Side-chain changes in a minibinder against a bacterial DUF6892 domain-containing protein

The target was a DUF6892 domain-containing protein from Bacteria, represented by this sequence: MRYPLTISYYPEIKHERQKSNPKVVQEKYLRFDNLNFKLAIIQVLMYDLEVLRPAFDIFDFSEEFSELDIDTESTELVEPALEYFKNLQISQKYASLVKEIDMDGGNEIFMNLIPQWDGEDSIFDLNEVSLAELKQFPNLRQATIMSSNFEQVKETFAAVGVDVELV

The starting design was a 79-residue minibinder: MSNQERMIRIVALLRWIRHLQSALRRPDVDRDDVERQLDAAYEIIDELENDLGDDPTVTMRFRGLAISYNELLERFRKQ

Structure prediction before any mutation:
């Protein structure tokens, strides 16, 4: 018996071509209520620790999806890049690796979203975060953040024992 | 110099800048030592600026490095 072919080549084992097998354990994902917090976590996991691979690179993305006609010199958010990060599913298995957040103005996540990013816009400010979001990160102890709402955000970080300061 | 070597240098400089940011947060910081390290880092950054090559990713990361250095310098001067 020939087994297995690709989806089109293995018709006799249709359950293996479909994700309908009830015994497959679903991977749990991190949940985010606040996009700018998600972007800060992606910075840590994808760029600082390099455990989310491949790392998003706007120039590689633009070449791969040339039909999108991405402006790699934009001074504004590149919408296809933003959609990529919004839809990125991040496994809960990485949560324990997040020990500190550093929202440096030169961070890769900002440059890939706004190619001509200069560090002076509040668009990426962390102005709110939920306790539910923070509780996902049991080893987070320290954060340096960009925020226009620092005193209120500081209270939420303090509630989970995270030492936070303003950039 | 190769693009991989350029990226390794940029990453090393970013780690150095982050270290200096942490040093400035300490109340007992040796400011003369931090200033010497700022000057040393600047020299390396300046050399790299003159040898970025043609990879736009390297150029983008260098601009990010320059932003990070300027933030560190601003913090140093404010103290």
């Amino acid at each position: 018996m020939r087994y297995p072919l690709t989806i089109s080549y293995y018709p006799e084992i249709k359950h293996e071509r479909q994700k309908s097998n009830p015994k497959v354990v679903q991977e749990k994902y991190l949940r985010f209520d606040n996009l700018n917090f998600k972007l800060a976590i992606i910075q840590v996991l994808m760029y600082d620790l390099e455990v989310l691979r491949p790392a998003f690179d706007i120039f590689d993305f633009s070449e791969e999806f040339s039909e999108l006609d991405i402006d790699t010199e934009s001074t504004e958010l590149v919408e296809p890049a933003l959609e990529y990060f919004k839809n990125l599913q991040i496994s809960q298995k990485y949560a324990s690796l997040v020990k500190e957040i550093d929202m440096d103005g030169g961070n890769e996540i900002f440059m890939n979203l706004i190619p001509q990013w200069d560090g002076e816009d509040s668009i990426f400010d962390l102005n709110e975060v939920s306790l539910a979001e923070l509780k996902q990160f049991p080893n987070l102890r320290q954060a340096t953040i960009m925020s226009s709402n620092f005193e209120q955000v500081k209270e939420t970080f303090a509630a989970v024992g995270v030492d936070v300061e303003l950039v | 110099m190769s693009n991989q070597e350029r990226m390794i240098r940029i990453v090393a400089l970013l780690r150095w800048i982050r270290h200096l940011q942490s040093a400035l947060r300490r109340p007992d910081v040796d400011r003369d030592d931090v200033e010497r390290q700022l000057d040393a880092a600047y020299e390396i950054i300046d050399e790299l600026e003159n040898d970025l090559g043609d990879d736009p990713t390297v150029t983008m990361r260098f601009r990010g490095l320059a932003i990070s250095y300027n933030e560190l310098l601003e913090r140093f001067r404010k103290q």

All structures and effects on binding described here were inferred by computation, and none was measured.

The first step, p.Arg25Gln/p.Gly64Leu, was predicted to diminish binding greatly, leaving the starting design as the incumbent, or running best. In binder helix 1, Arg25 had hydrogen-bonded to target Thr144 and formed a salt bridge with Glu165, while Gly64 in helix 3 had grazed target Gly106 and Met111. The variant could not be placed reliably. Lost charge pairing and crowding by leucine were both plausible causes, but could not be separated.

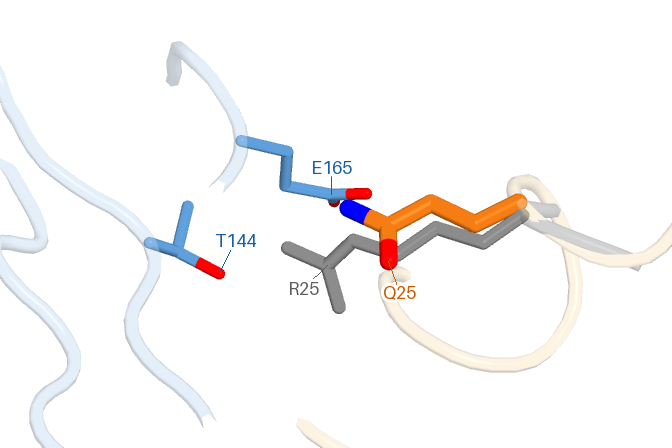
The p.Arg25Gln change laid onto the earlier pose, with the old side chain in gray, the new one in orange, and target Thr144 and Glu165 in blue. These views use one predicted model apiece and draw its polar contacts as dashes; only those that persist from model to model count as bonds in the text.

The change p.Thr57Lys was predicted to boost binding greatly and was carried forward. Threonine, in helix 3, had hydrogen-bonded to target Asp57, whereas lysine lay against target Phe59 and formed a salt bridge with Asp60. Its long aliphatic stem and charged tip apparently suited an aromatic ring beside an acid. Elsewhere, binder Gln21 gained a hydrogen bond to target Asp104, and binder Arg63 settled against target Gln116.

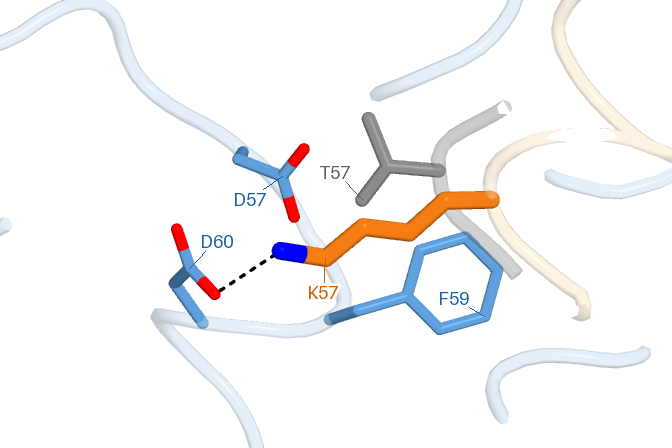
The p.Thr57Lys change with target Asp57, Phe59 and Asp60.

With p.Gln21Asn, predicted binding was essentially unchanged, and the incumbent stood. The shorter amide in helix 1 only brushed target Asp104, to which glutamine had hydrogen-bonded, suggesting that this neutral bond contributed little.

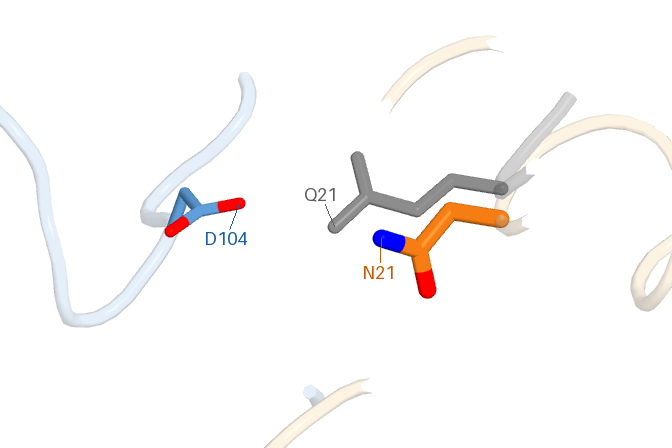
The p.Gln21Asn change with target Asp104.

The pair p.Met60Val/p.Ile67Ala was predicted to diminish binding severely and was set aside. In helix 3, Met60 had nestled against target Ile58, Phe59, Met111 and Pro115, and binder Ile67 had covered target Gly105, Gly106, Trp117 and Asp118. No dependable arrangement of the complex emerged. Shortening both side chains probably removed much nonpolar packing, although the share of each was unknown.

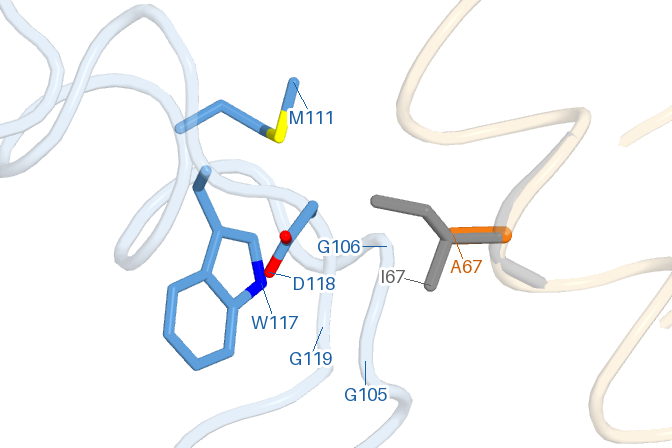
The p.Ile67Ala change laid onto the earlier pose, near target Gly105, Gly106, Trp117 and Asp118.

For p.Lys57Asp, the prediction was sharply diminished binding, so lysine stayed. Aspartate still touched target Phe59, but replaced the salt bridge with a negative charge close to target Asp57 and Asp60, making repulsion a likely cause. Binder Arg61 also lost its packing against target Glu108. New salt bridges from binder Arg15 and Arg18 to target Glu50 and Asp48, respectively, did not compensate.

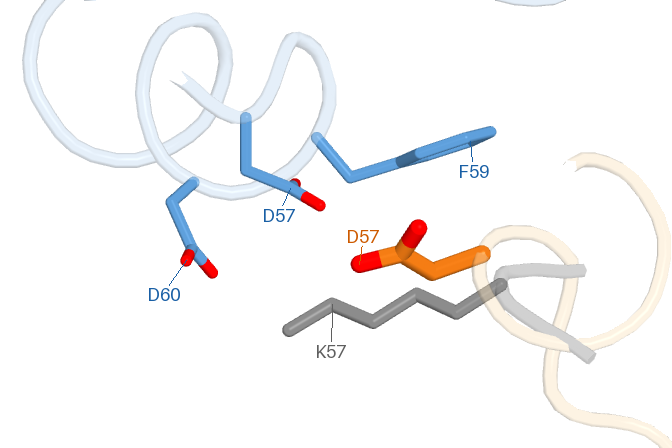
The p.Lys57Asp change with target Asp57, Phe59 and Asp60.

The next step, p.Arg25Gln/p.Met60Gln, was predicted to diminish binding greatly and was not retained. It removed the charge that had paired binder Arg25 with target Glu165 and put a polar amide where binder Met60 had met the hydrophobic patch around target Phe59 and Met111. The variant's placement was uncertain, and either change might have been responsible.

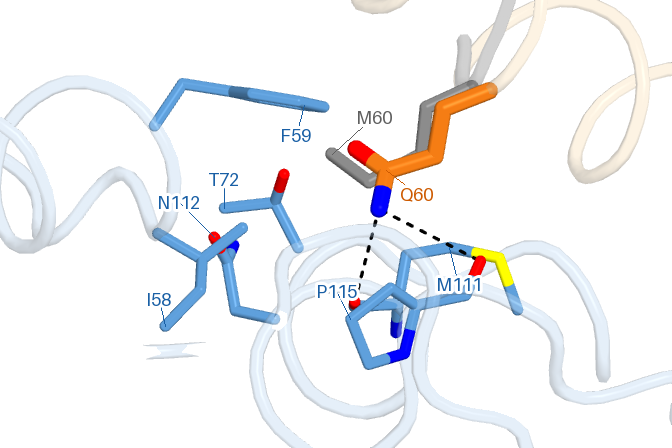
The p.Met60Gln change with target residues including Ile58, Phe59, Met111 and Pro115.

The change p.Lys78Arg was predicted to boost binding, and this variant became the incumbent. Lysine, near the end of helix 3, had made no lasting contact with the target, whereas arginine hydrogen-bonded to the backbone of target Val167. The longer reach and additional donors of the guanidinium group probably made that bond accessible.

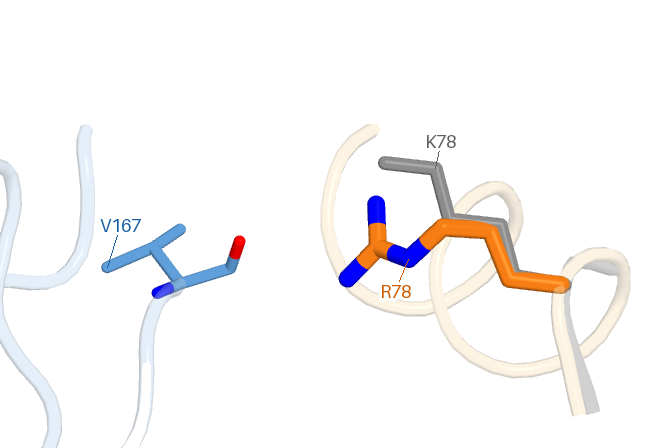
The p.Lys78Arg change with target Val167.

At the same position, p.Arg78Met was predicted to diminish binding, and arginine was kept. Methionine, whose side chain cannot donate a hydrogen bond, lost the link to the backbone of target Val167 and found no stable substitute. Length alone therefore seemed insufficient.

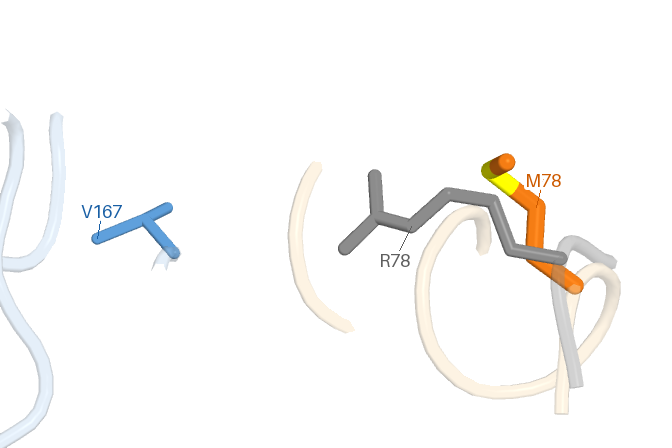
The p.Arg78Met change with target Val167.

Introducing p.His19Asp left predicted binding about the same, and the change was not adopted at this step. Neither histidine nor aspartate at this helix 1 position engaged the target consistently, which probably explained the tolerance for an added negative charge.

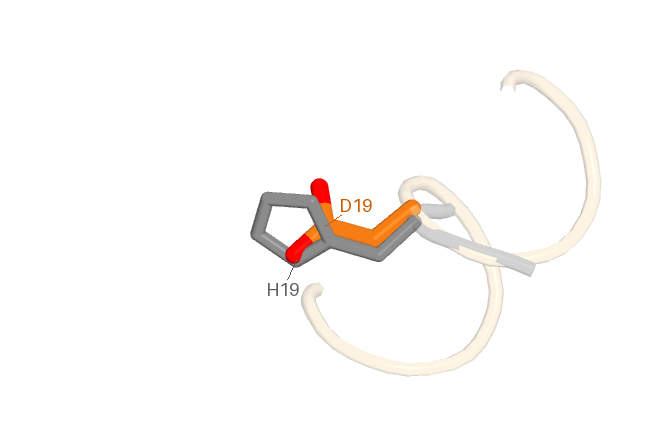
The p.His19Asp change, with no target residue near enough to be drawn.

Together, p.Arg61Lys/p.Ser68Glu were predicted to diminish binding greatly, and both were dropped. In helix 3, Arg61 had rested against target Glu108 and formed a salt bridge with it, while binder Ser68 had hydrogen-bonded to target Asp104. The variant had no trustworthy modelled position. Lysine may have reproduced the arginine contact poorly, or glutamate may have been repelled by target Asp104, but neither effect was isolated.

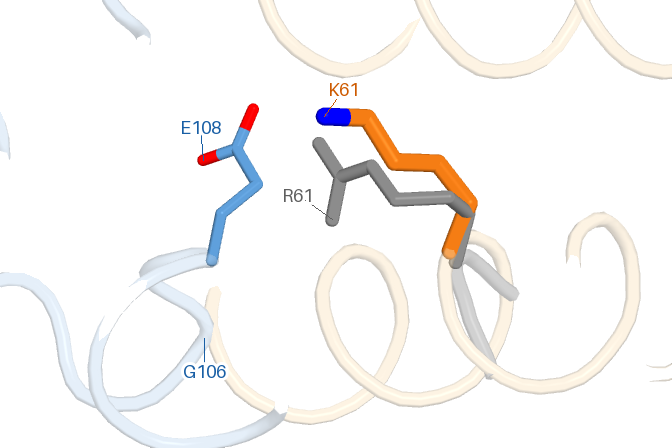
The p.Arg61Lys change laid onto the earlier pose, with target Gly106 and Glu108.

The change p.Glu71Gly had no appreciable effect on predicted binding, so the incumbent remained. Glutamate in helix 3 had hydrogen-bonded to the backbone of target Gly105 while lying near the like charge of target Asp104. Glycine gave up both the bond and the presumed repulsion, and the two effects may have roughly cancelled.

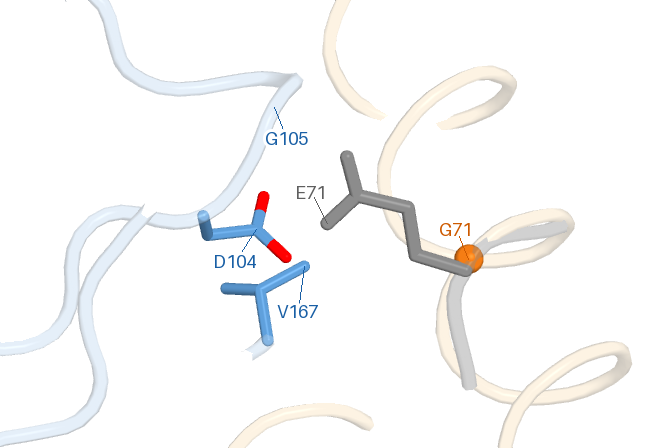
The p.Glu71Gly change with target Asp104, Gly105 and Val167.

The combination p.His19Asp/p.Gln21Lys was predicted to boost binding, and both changes entered the incumbent. Binder Asp19 had no persistent target contact, but Lys21 replaced glutamine's hydrogen bond to target Asp104 with salt bridges to both Asp102 and Asp104. Because p.His19Asp alone had been neutral, the gain most likely came from the lysine. Binder Arg18 meanwhile lost its packing and salt bridge with target Asp102, and binder Glu71 came to rest against target Val167.

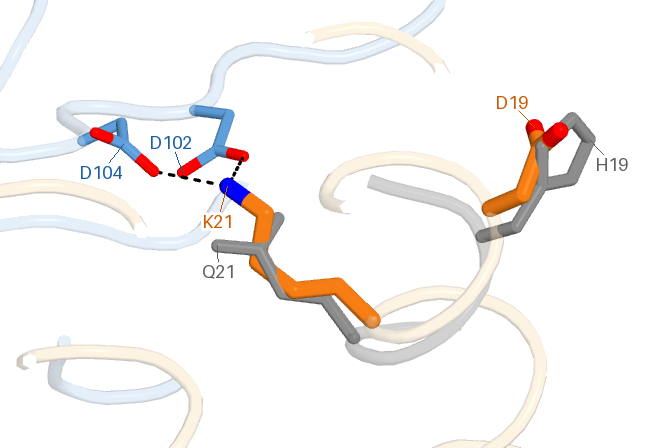
The p.His19Asp/p.Gln21Lys changes with target Asp102 and Asp104.

With p.Ile67Glu, binding was predicted to diminish steeply, and isoleucine was retained. Isoleucine had fitted against target Gly105, Gly106, Trp117 and Asp118, whereas glutamate only skimmed Asp104, the glycines and Asp118. A carboxylate was presumably ill suited to a surface of backbone and aromatic ring flanked by acids. Neighbouring contacts also shifted: binder Glu71 lost its hold on target Gly105 and Val167, while binder Arg75 gained a salt bridge to target Asp102.

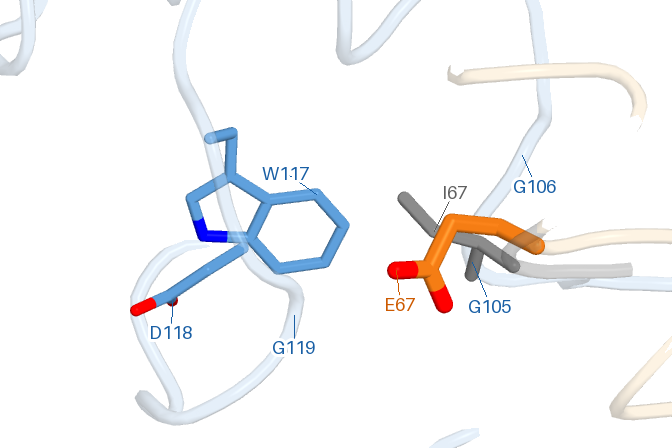
The p.Ile67Glu change with target Gly105, Gly106, Trp117, Asp118 and Gly119.

The change p.Arg63Leu was predicted to diminish binding and was not kept. From helix 3, arginine had lain against target Met111 and Gln116 and hydrogen-bonded to the backbone of Pro115 and Trp117. Leucine preserved only the Gln116 contact, although binder Ile67 gained one with target Gly119. This target loop appeared to favor a long hydrogen-bond donor over a purely nonpolar side chain.

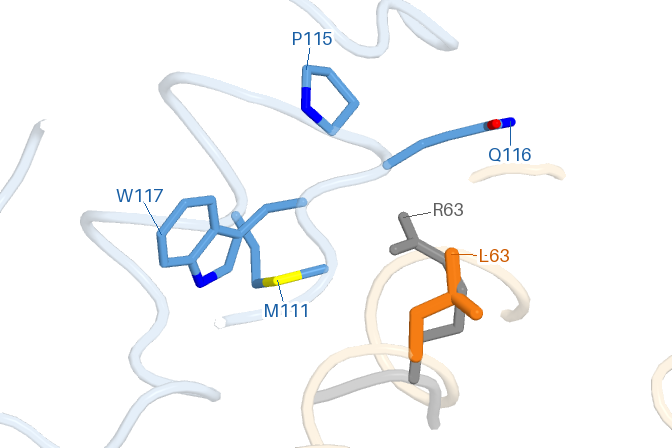
The p.Arg63Leu change with target Met111, Pro115, Gln116 and Trp117.

For p.Lys57Met/p.Arg78Ile, diminished binding was predicted, and the incumbent held. Binder Met57 leaned on target Asp57 and Phe59 but lacked the salt bridge to Asp60, and binder Met60 lost its packing against target Ile58 and Pro115. Binder Ile78 made no sustained contact, although arginine had by then only grazed target Val167. The contacts thus pointed more toward position 57, without establishing its share.

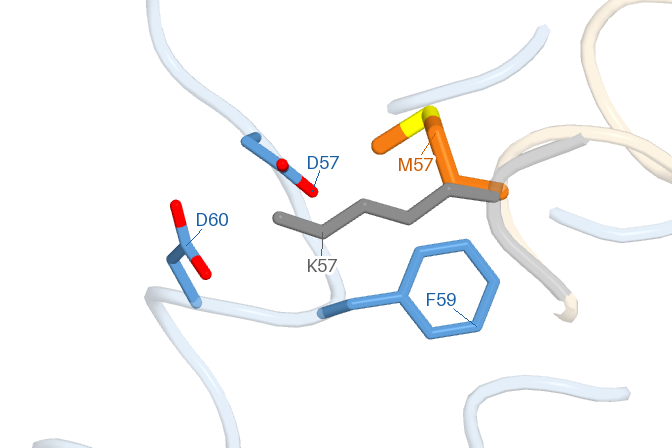
The p.Lys57Met change with target Asp57, Phe59 and Asp60.

The step p.Glu71Asn was predicted to diminish binding, so glutamate stayed. Asparagine made only glancing contact with target Asp104 and Gly105, losing the backbone hydrogen bond and the packing against Val167, while binder Ile67 slipped off target Trp117. Glycine had been tolerated here, but before binder Glu71 acquired its Val167 contact. That difference might have mattered, though the contacts did not settle the question.

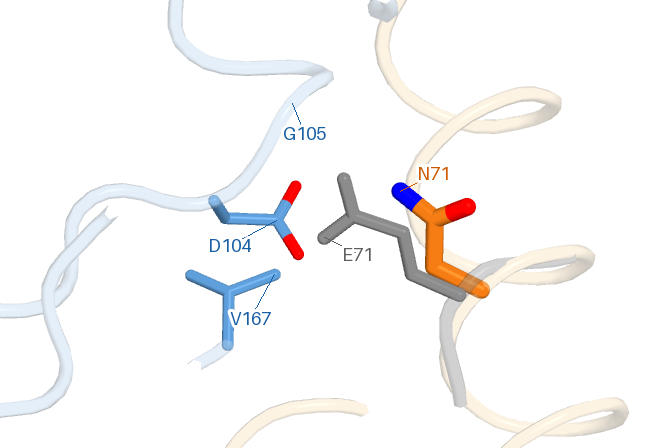
The p.Glu71Asn change with target Asp104, Gly105 and Val167.

Introducing p.Gly64Asn was predicted to diminish binding, and glycine was retained. Where glycine had scarcely met the target, asparagine hydrogen-bonded to the backbone of target Gly106 and pressed against Glu108. However, binder Arg61 lost its own packing against Glu108, and binder Lys21 and Arg25 lost their respective salt bridges to target Asp102 and Glu165. The added bulk may have shifted the binder, at a cost that new bridges from its Arg15 and Arg18 did not repay.

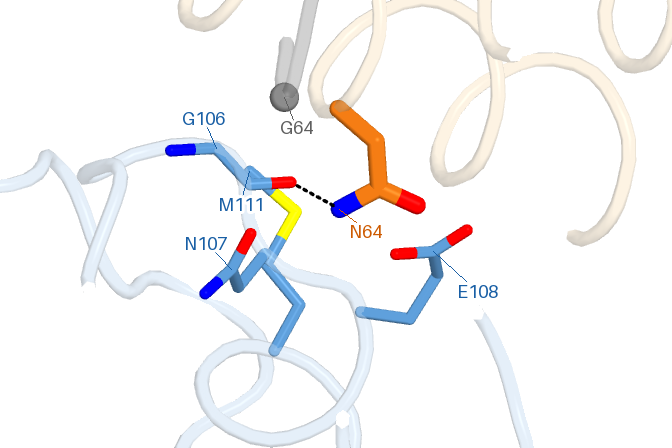
The p.Gly64Asn change with target Gly106, Asn107, Glu108 and Met111.

The change p.Lys21Glu was predicted to diminish binding greatly and was set aside. The salt bridges to target Asp102 and Asp104 gave way to a negative charge beside Asp104, although binder Arg18 regained its bridge to Asp102. With the amides about equal, lysine favored and glutamate strongly disfavored, charge seemed to govern this position.

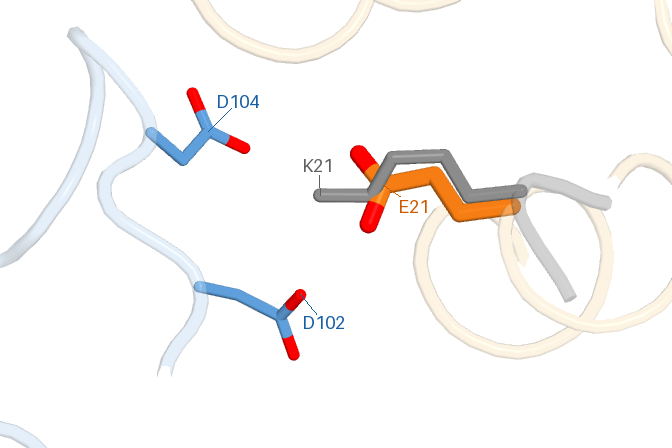
The p.Lys21Glu change with target Asp102 and Asp104.

The highest-ranked design carried p.His19Asp/p.Gln21Lys/p.Thr57Lys/p.Lys78Arg, which together were predicted to boost binding greatly over the start. Its interface was modelled with confidence, and its sequence was: MSNQERMIRIVALLRWIRDLKSALRRPDVDRDDVERQLDAAYEIIDELENDLGDDPKVTMRFRGLAISYNELLERFRRQ

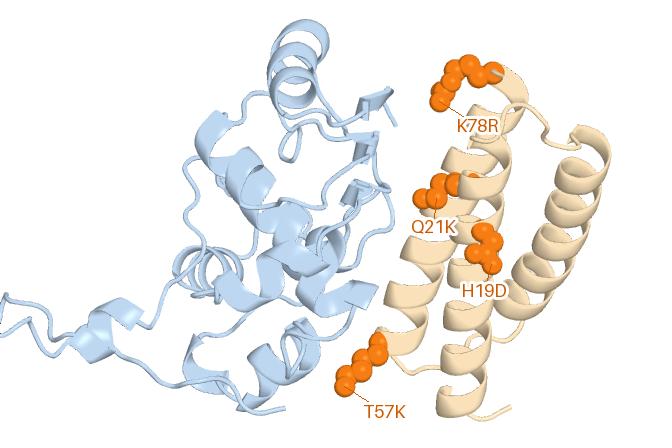
The whole final complex, with the target in pale blue, the binder in pale orange, and side chains differing from the start as orange spheres.

Overall, the predictions favored a binder that met this acidic target with positive charges around a nonpolar centre. The clearest preferences were for lysine at binder position 57, against target Phe59 and Asp60, and at position 21, beside target Asp102 and Asp104. In the centre, they favored hydrophobic Ile67 against the target's glycines and Trp117, and a minimal residue, glycine, at binder position 64. Arginine was preferred where the target offered backbone hydrogen bonds, at binder position 63 and at position 78, although the latter contact had faded in the final model.

Binder Met60 on the hydrophobic patch, Arg25 and Arg61 opposite target Glu165 and Glu108, and the small, polar Ser68 also appeared worth keeping, but were changed only in pairs. Binder Pro56 and Arg75 contacted target Phe59 and Glu165, respectively, and went untested. Binder position 19 tolerated an acid, and position 71 gave mixed results. The predictions argued against acids at binder positions 21, 57 and 67, against nonpolar replacements for Arg63 and Arg78, and against added bulk at position 64, even when it brought a new hydrogen bond.